Mutating an antibody Fv against xanthine-guanine phosphoribosyltransferase

The starting design is an antibody Fv that sits across strands, a helix and nearby loops of xanthine-guanine phosphoribosyltransferase from Oleidesulfovibrio alaskensis. Every structure and outcome here is computed, and none is measured.

Target: MADPDRYNKMFPVSWEQLHRDTRALSWRLMERGPFKGIVAITRGGLVPAAILARELEVRLVDTICIASYDWKSQGGISVLKGVEGDGEGWLIVDDLVDTGTTARAVREMLPKAHFATVYAKPSGRPVVDTYITEVSQDTWILFPWDSEIQYVQPLVNRRQEG

Starting design: VH: EVKLLESGGGLVQPGGSQKLSCAASGFTFGFYWMSWVRQAPGKGLEWIGEIGEEGDEINYTPSLKDKFIISRDNAKNTLYLQMSKVRSEDTALYYCARLGIISKFYWGQGTTLTVSS VL: DIVMTQAAFSNPVTLGTSASISCRSSKSIENEYGIYLLYWYLQKPGQSPQLLIYQLFHRYSGVPDRFSSSGSGTDFTLRISRVEAEDVGVYYCAQNIEGPRTFGGGTKLEIK

In silico complex, binder last:
Amino acid sequence: MADPDRYNKMFPVSWEQLHRDTRALSWRLMERGPFKGIVAITRGGLVPAAILARELEVRLVDTICIASYDWKSQGGISVLKGVEGDGEGWLIVDDLVDTGTTARAVREMLPKAHFATVYAKPSGRPVVDTYITEVSQDTWILFPWDSEIQYVQPLVNRRQEG
Amino acid sequence: EVKLLESGGGLVQPGGSQKLSCAASGFTFGFYWMSWVRQAPGKGLEWIGEIGEEGDEINYTPSLKDKFIISRDNAKNTLYLQMSKVRSEDTALYYCARLGIISKFYWGQGTTLTVSS
Amino acid sequence: DIVMTQAAFSNPVTLGTSASISCRSSKSIENEYGIYLLYWYLQKPGQSPQLLIYQLFHRYSGVPDRFSSSGSGTDFTLRISRVEAEDVGVYYCAQNIEGPRTFGGGTKLEIK
């Protein structure tokens, strides 16, 4: 199991950089359209999907909500909210493909959809159709919705008193 | 297209040993857990076990644990099932299966092992 | 081990009518997210099993909408509306909440 504290590199992404990269992604995706709709993989796919929906003029936006289930034999996932169909004519969007586990699950559910991410790591790259920037496997991408000057623990978790 | 081709079945005497093979193609073999499932004549499906991507994590049905050894060779895209001390109850169609993350099995055609009684 | 129990035969059905296939688990197969890790497979004559339904409610891609699944607690049902000749085979339920992975004994769908 990967330990987040073991990453050797950080790739901070500002809101401006995310916007530019997602617009670049939209340029690449124009050649594959038009799309009937967009499916965001929550939560990380929500912001990129909003940008892509605007740039590609797609009004129908849906979501797939997946949670990890810690079953050792497969690293299983739970589908909290799926979508119907085989994905023909649809664009699936996430912010990043890392190990590819989520992407492989989504491809099993929507095999005819086009799958895009803003960023990709080598282990996950083979399972997506379109991406903008590849970073190394040991890079921690710090997305703008996770940024602040200094990490501060939630207030409820800072107490040690009974 | 995912393709799985089992081989190595046939007739085996009680007490004997046998090794089944499964040749995989049409996907990146090392990305997926693989499984063996058997089906005795006229009976239902029985999961034997599974093996992780690197071959270092292997799980078995507990009652079958000492009878079977699952292994894989990622360089050859091949899954193996080694059987020992076979009995007539081990007569079955043996399927190689790729387990998808939503538990969709991609099955081979199966290879039949027959243990003479 | 979790035991999955099915009757060996369904009631025979006339083409175009509905059929129901029941499955019962020996203990809960609901995970911490409230998702039932129940799966339905169809094995047509002479073929390998194929996935119909995953995690109780989700039809696999390409499966007709006449297949649906429901259940709660430890009791689950696969319903087939407008049964067609191609639906003949043995239907298996399975669980994936804990190891070992287990299948029901299978229910054979019969056409009158």

Numbering is sequential along each chain. Binder residues are marked HC (heavy chain) or LC (light chain); unmarked residues are the target's.

HC Ile101 and HC Ile102, in CDR-H3, lie against the helix carrying Ala105, Glu108 and Met109. The light chain covers the strands: LC Asn31 hydrogen-bonds to Ser78, while LC Gln55 and LC His58 bond to the neighbouring backbone. LC Arg59 forms a salt bridge with Glu84. Each variant is compared with the template, the best design so far.

1. Is LC I35V a gain, a loss or a wash? Prediction: a gain. In CDR-L1, isoleucine touches Ser78 and Leu80, while the shorter valine reaches only Ser78. HC Ile101 gains a backbone hydrogen bond with Ile77, although HC Leu99 leaves Gln74 and LC Tyr33 leaves Leu80. The smaller side chain may let the binder settle against the strand. This variant becomes the template.

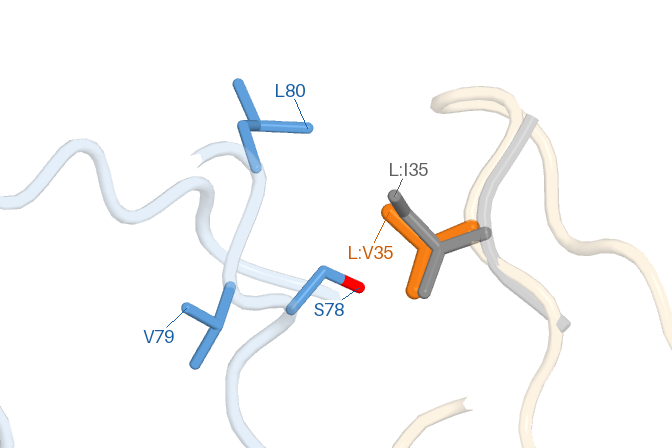
LC I35V beside Ser78, Val79 and Leu80, with the old side chain gray, the new one orange and target residues blue. Only one of the repeated predictions is pictured each time, with dashes for its possible hydrogen bonds; the text follows the consensus of the predictions, so the two can differ.

2. Would HC I101Q make the binder better? Prediction: probably, yes. Glutamine gives up isoleucine's packing against Ile77 but keeps Thr101, Arg104, Ala105 and the backbone bonds to Ile77 and Glu108. Elsewhere, HC Leu99 regains Gln74, LC Leu37 meets Tyr69 and LC Ser61 meets Pro111, while LC Tyr54 loses Val79. The benefit may come from this wider adjustment. The mutation is carried forward.

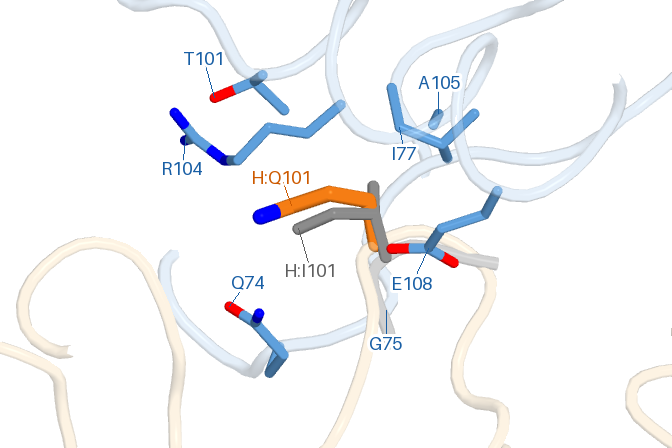
HC I101Q among Ile77, Thr101, Arg104, Ala105 and Glu108.

3. What does HC F31H + S103P do to binding? Prediction: it leaves binding about the same. In CDR-H1, histidine only grazes Arg104, where phenylalanine rests firmly. In CDR-H3, proline leans on Gly75 but cannot make serine's hydrogen bonds to the Gln74 and Gly75 backbone. HC Ile102 picks up Met109, which may offset the losses. The template stays.

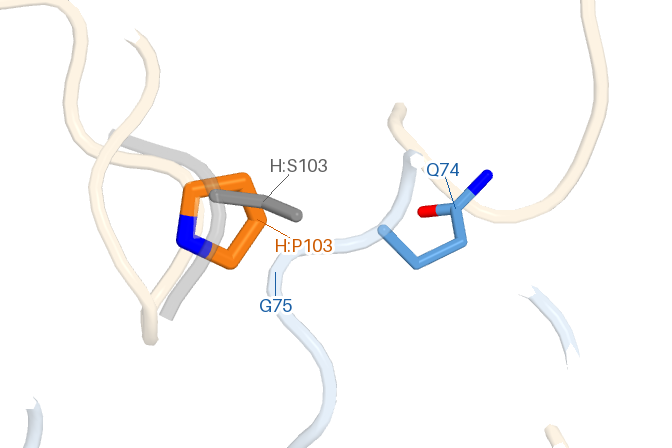
HC S103P beside Gln74 and Gly75.

4. Which way does LC Y54N shift affinity? Prediction: sharply downward. This framework tyrosine lies against Met109, and an aromatic ring suits methionine's nonpolar side chain. With the small, polar asparagine, no reliable binding arrangement emerges. The ring plausibly supports the interface, though there are no new contacts to interpret. The template keeps tyrosine.

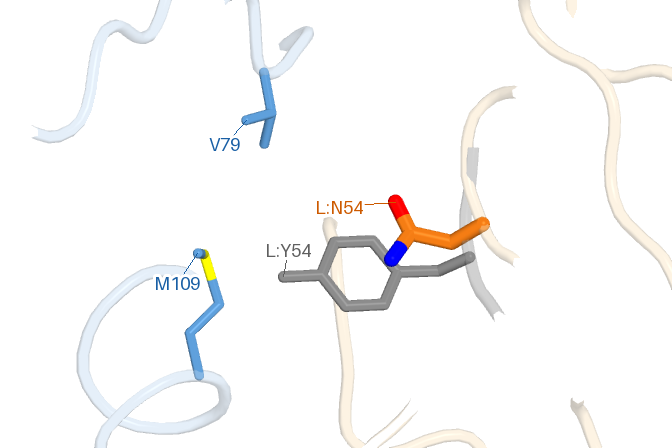
LC Y54N near Val79 and Met109.

5. Following LC V35P, how does the binder compare with the template? Prediction: it binds far worse. Valine now touches both Ser78 and Leu80, whereas the proline variant cannot be placed on the target with confidence. Unlike valine or isoleucine, proline restricts the backbone and lacks an amide hydrogen, so it may distort CDR-L1. Valine stays.

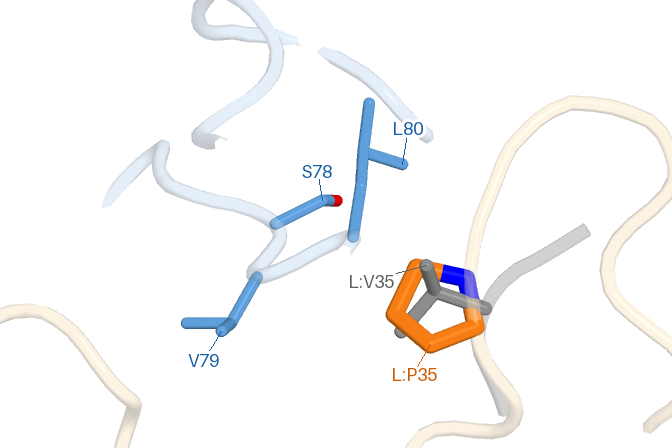
LC V35P next to Ser78, Val79 and Leu80.

6. Does LC N31L come out as a gain, a loss or a wash? Prediction: a loss. Leucine trades asparagine's hydrogen bond to Ser78 for nonpolar contact with Tyr69. LC Glu98 reaches Trp71, but LC Tyr33 loses its hold on Ala67 and Ser68, and HC Ser103 its bond to Gly75. The Ser78 bond probably helps position CDR-L1. The variant is dropped.

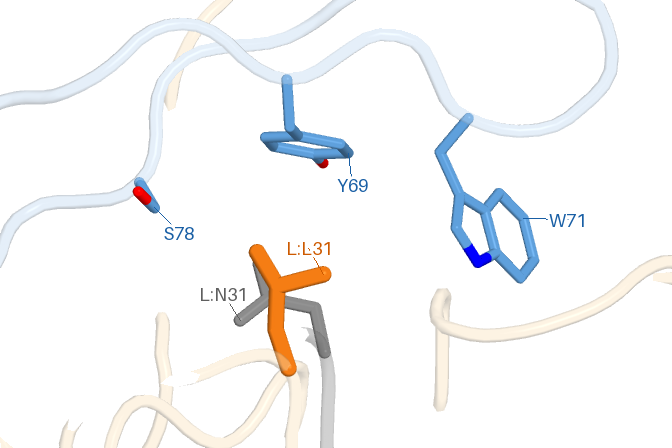
LC N31L with Tyr69, Trp71 and Ser78.

7. Would HC E57T + LC N31D improve the binder? Prediction: probably not; it looks unchanged. Aspartate, shaped like asparagine, keeps the hydrogen bond to Ser78, consistent with a need for a polar partner there. In CDR-H2, glutamate only brushes Lys72, and threonine makes no lasting contact. HC Gln101 and HC Ile102 both let go of Ile77, at no evident net cost. Neither mutation is kept.

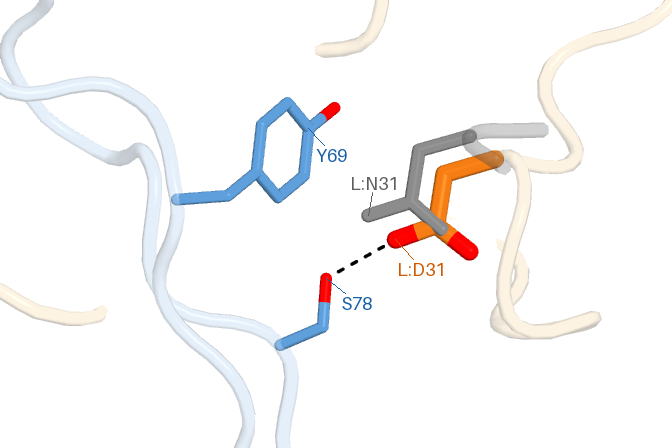
LC N31D beside Tyr69 and Ser78.

8. How does LC L37I affect binding? Prediction: binding is essentially unchanged. Leucine in CDR-L1 rests against Tyr69; isoleucine, equally nonpolar but branched closer to the backbone, loses that contact and just skims Ser78. The Tyr69 contact seems to contribute little from this position. The template keeps leucine.

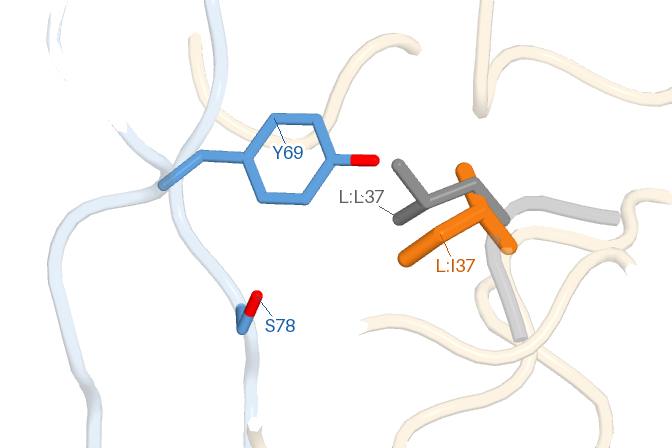
LC L37I near Tyr69 and Ser78.

9. In which direction does LC S61Y move affinity? Prediction: upward. Both residues at this CDR-L2 position touch the loop residues Asp86 and Pro111, but tyrosine offers a broad ring, a good match for proline, and probably covers more surface. HC Ile102 gains Met109 and loses Ile77, while HC Leu99 leaves Gln74 and HC Gln101 leaves Thr101. This variant is the new template.

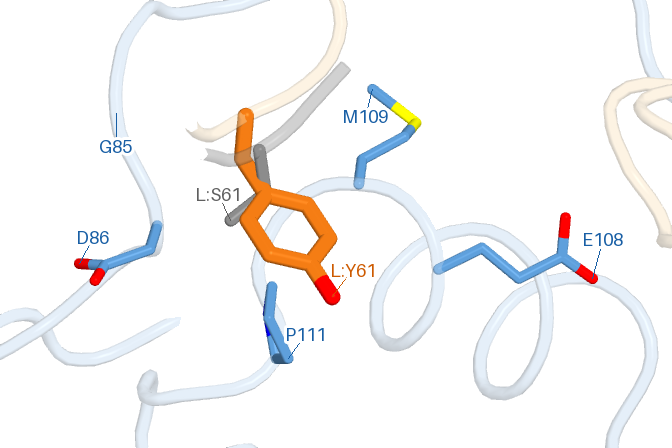
LC S61Y with Asp86, Glu108, Met109 and Pro111.

10. With LC Y33N, how does the binder measure up to the template? Prediction: it binds comparably. Tyrosine and asparagine both touch Ala67 from CDR-L1. Since a much smaller polar residue serves as well, the ring appears dispensable here. Tyrosine remains in the template.

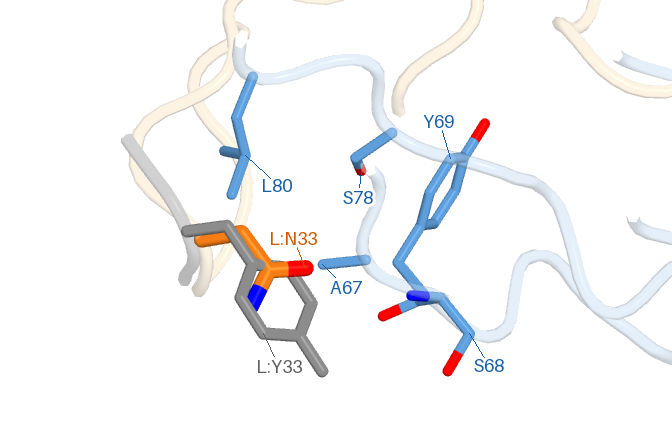
LC Y33N near Ala67, Ser68 and Tyr69.

11. Gain, loss or wash for HC Q101E? Prediction: a wash. Glutamate's negative charge brings a salt bridge with Arg104, and it also hydrogen-bonds to Gln74, while LC Arg101 bonds to Ser73. However, glutamine's backbone bond with Ile77 disappears, as does that of HC Ile102 with Glu108. These changes may cancel, and the nearby Glu108 could repel the added charge. The mutation is not adopted.

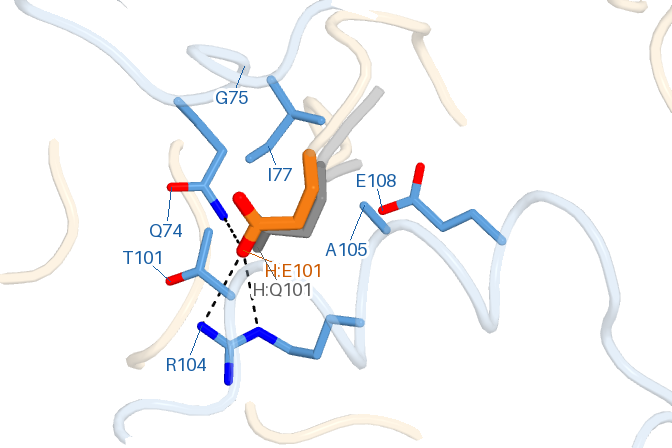
HC Q101E among Gln74, Ile77, Arg104 and Glu108.

12. Would LC Y33M + Y61N make a better binder? Prediction: probably not; it looks worse. Methionine keeps Ala67 and adds Leu80. Asparagine keeps Asp86 and Pro111 and adds a hydrogen bond to the Glu108 backbone, while HC Ile102 loses Met109. Removing the ring at LC position 61 is a plausible cause, given variant 9, but neither mutation is tested alone. The template stands.

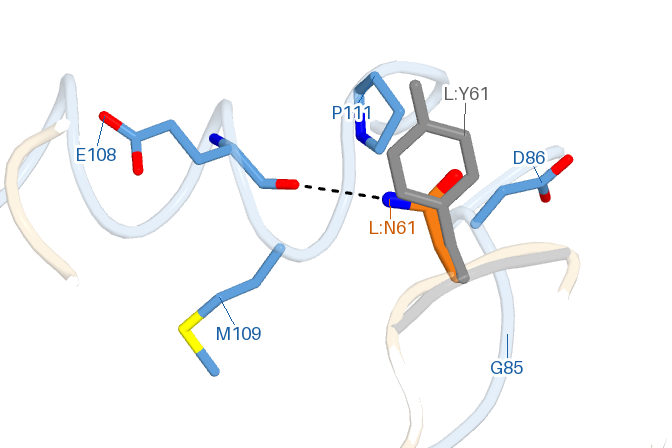
LC Y61N beside Asp86, Glu108 and Pro111.

13. What effect does HC N59H have on binding? Prediction: little or none. This CDR-H2 asparagine has no consistent partner on the target, and the larger histidine only just reaches Ser73. The position seems too peripheral for this swap to matter. Asparagine stays.

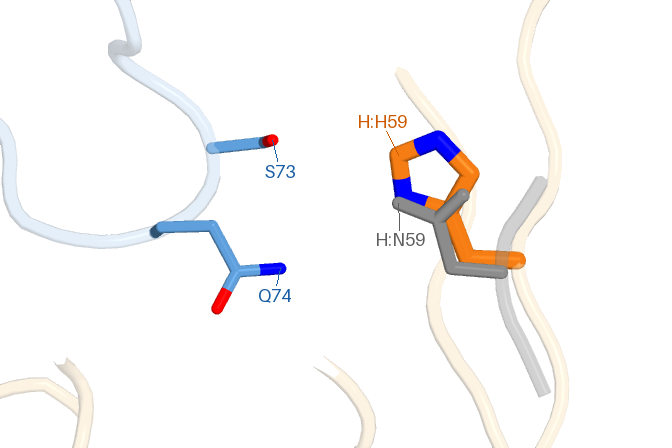
HC N59H near Ser73 and Gln74.

14. Where does HC W33D + Q101I take affinity? Prediction: upward. The CDR-H1 tryptophan only grazes Gln74, and aspartate stays clear of the target. The restored isoleucine loses glutamine's backbone bond with Ile77 but nestles against that side chain and Thr101, keeping Arg104 and Ala105. The binder shifts: HC Ile102 gains Ile77, Ala105 and Glu108, and HC Tyr32 leaves Arg104. Removing the bulky tryptophan may let CDR-H3 seat differently, but neither mutation can be credited alone. Both enter the template.

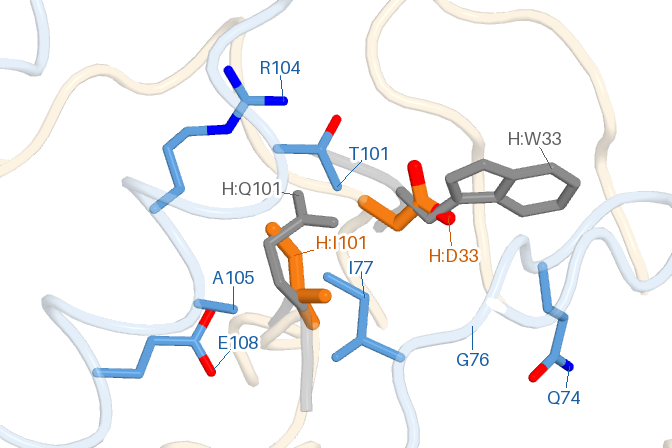
HC W33D + Q101I with Gln74, Ile77, Thr101, Arg104, Ala105 and Glu108.

15. After LC R59T, how does the binder compare with the template? Prediction: it binds much more weakly. Threonine, short and uncharged, cannot replace the CDR-L2 arginine's salt bridge with Glu84 and finds no stable partner. HC Ile102 also loses Ile77 and Ala105, and HC Ser103 its backbone bond to Glu108, suggesting that the charge pair steadies the wider interface. Arginine stays.

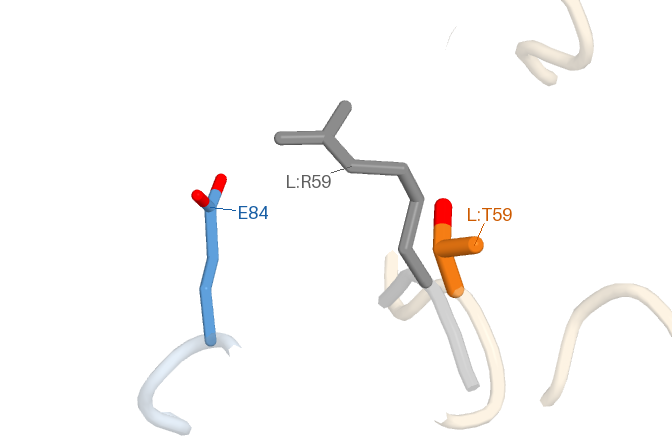
LC R59T beside Glu84.

The best design is variant 14, which differs from the start by HC W33D + LC I35V + LC S61Y. It is predicted to bind far better than the starting design, with a confidently modelled interface.

Final design: VH: EVKLLESGGGLVQPGGSQKLSCAASGFTFGFYDMSWVRQAPGKGLEWIGEIGEEGDEINYTPSLKDKFIISRDNAKNTLYLQMSKVRSEDTALYYCARLGIISKFYWGQGTTLTVSS VL: DIVMTQAAFSNPVTLGTSASISCRSSKSIENEYGVYLLYWYLQKPGQSPQLLIYQLFHRYYGVPDRFSSSGSGTDFTLRISRVEAEDVGVYYCAQNIEGPRTFGGGTKLEIK

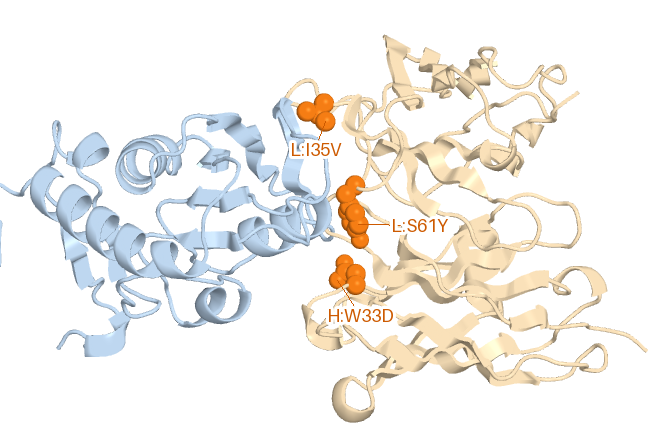
The final complex, with the target pale blue, the binder pale orange and side chains that differ from the start as orange spheres.

For this target, the predictions favor a light chain with arginine at LC 59 facing Glu84, tyrosine at LC 54 by Val79 and Met109, and tyrosine at LC 61 over Asp86 and Pro111. Beside Ser78, they favor a compact valine at LC 35 and a hydrogen-bonding residue at LC 31. LC Gln55 and LC His58 bond to the strand backbone in both the first and final designs, though neither is varied.

CDR-H3 holds the helix through backbone bonds to Glu108 and nonpolar contact with Ala105 and Ile77. HC 101 accepts several side chains, with isoleucine alongside HC Asp33 faring best. LC 33, LC 37 and HC 59 look tolerant of modest changes. The predictions argue against proline at LC 35, leucine at LC 31, a small polar residue at LC 54, and above all in the final design, giving up the salt bridge to Glu84.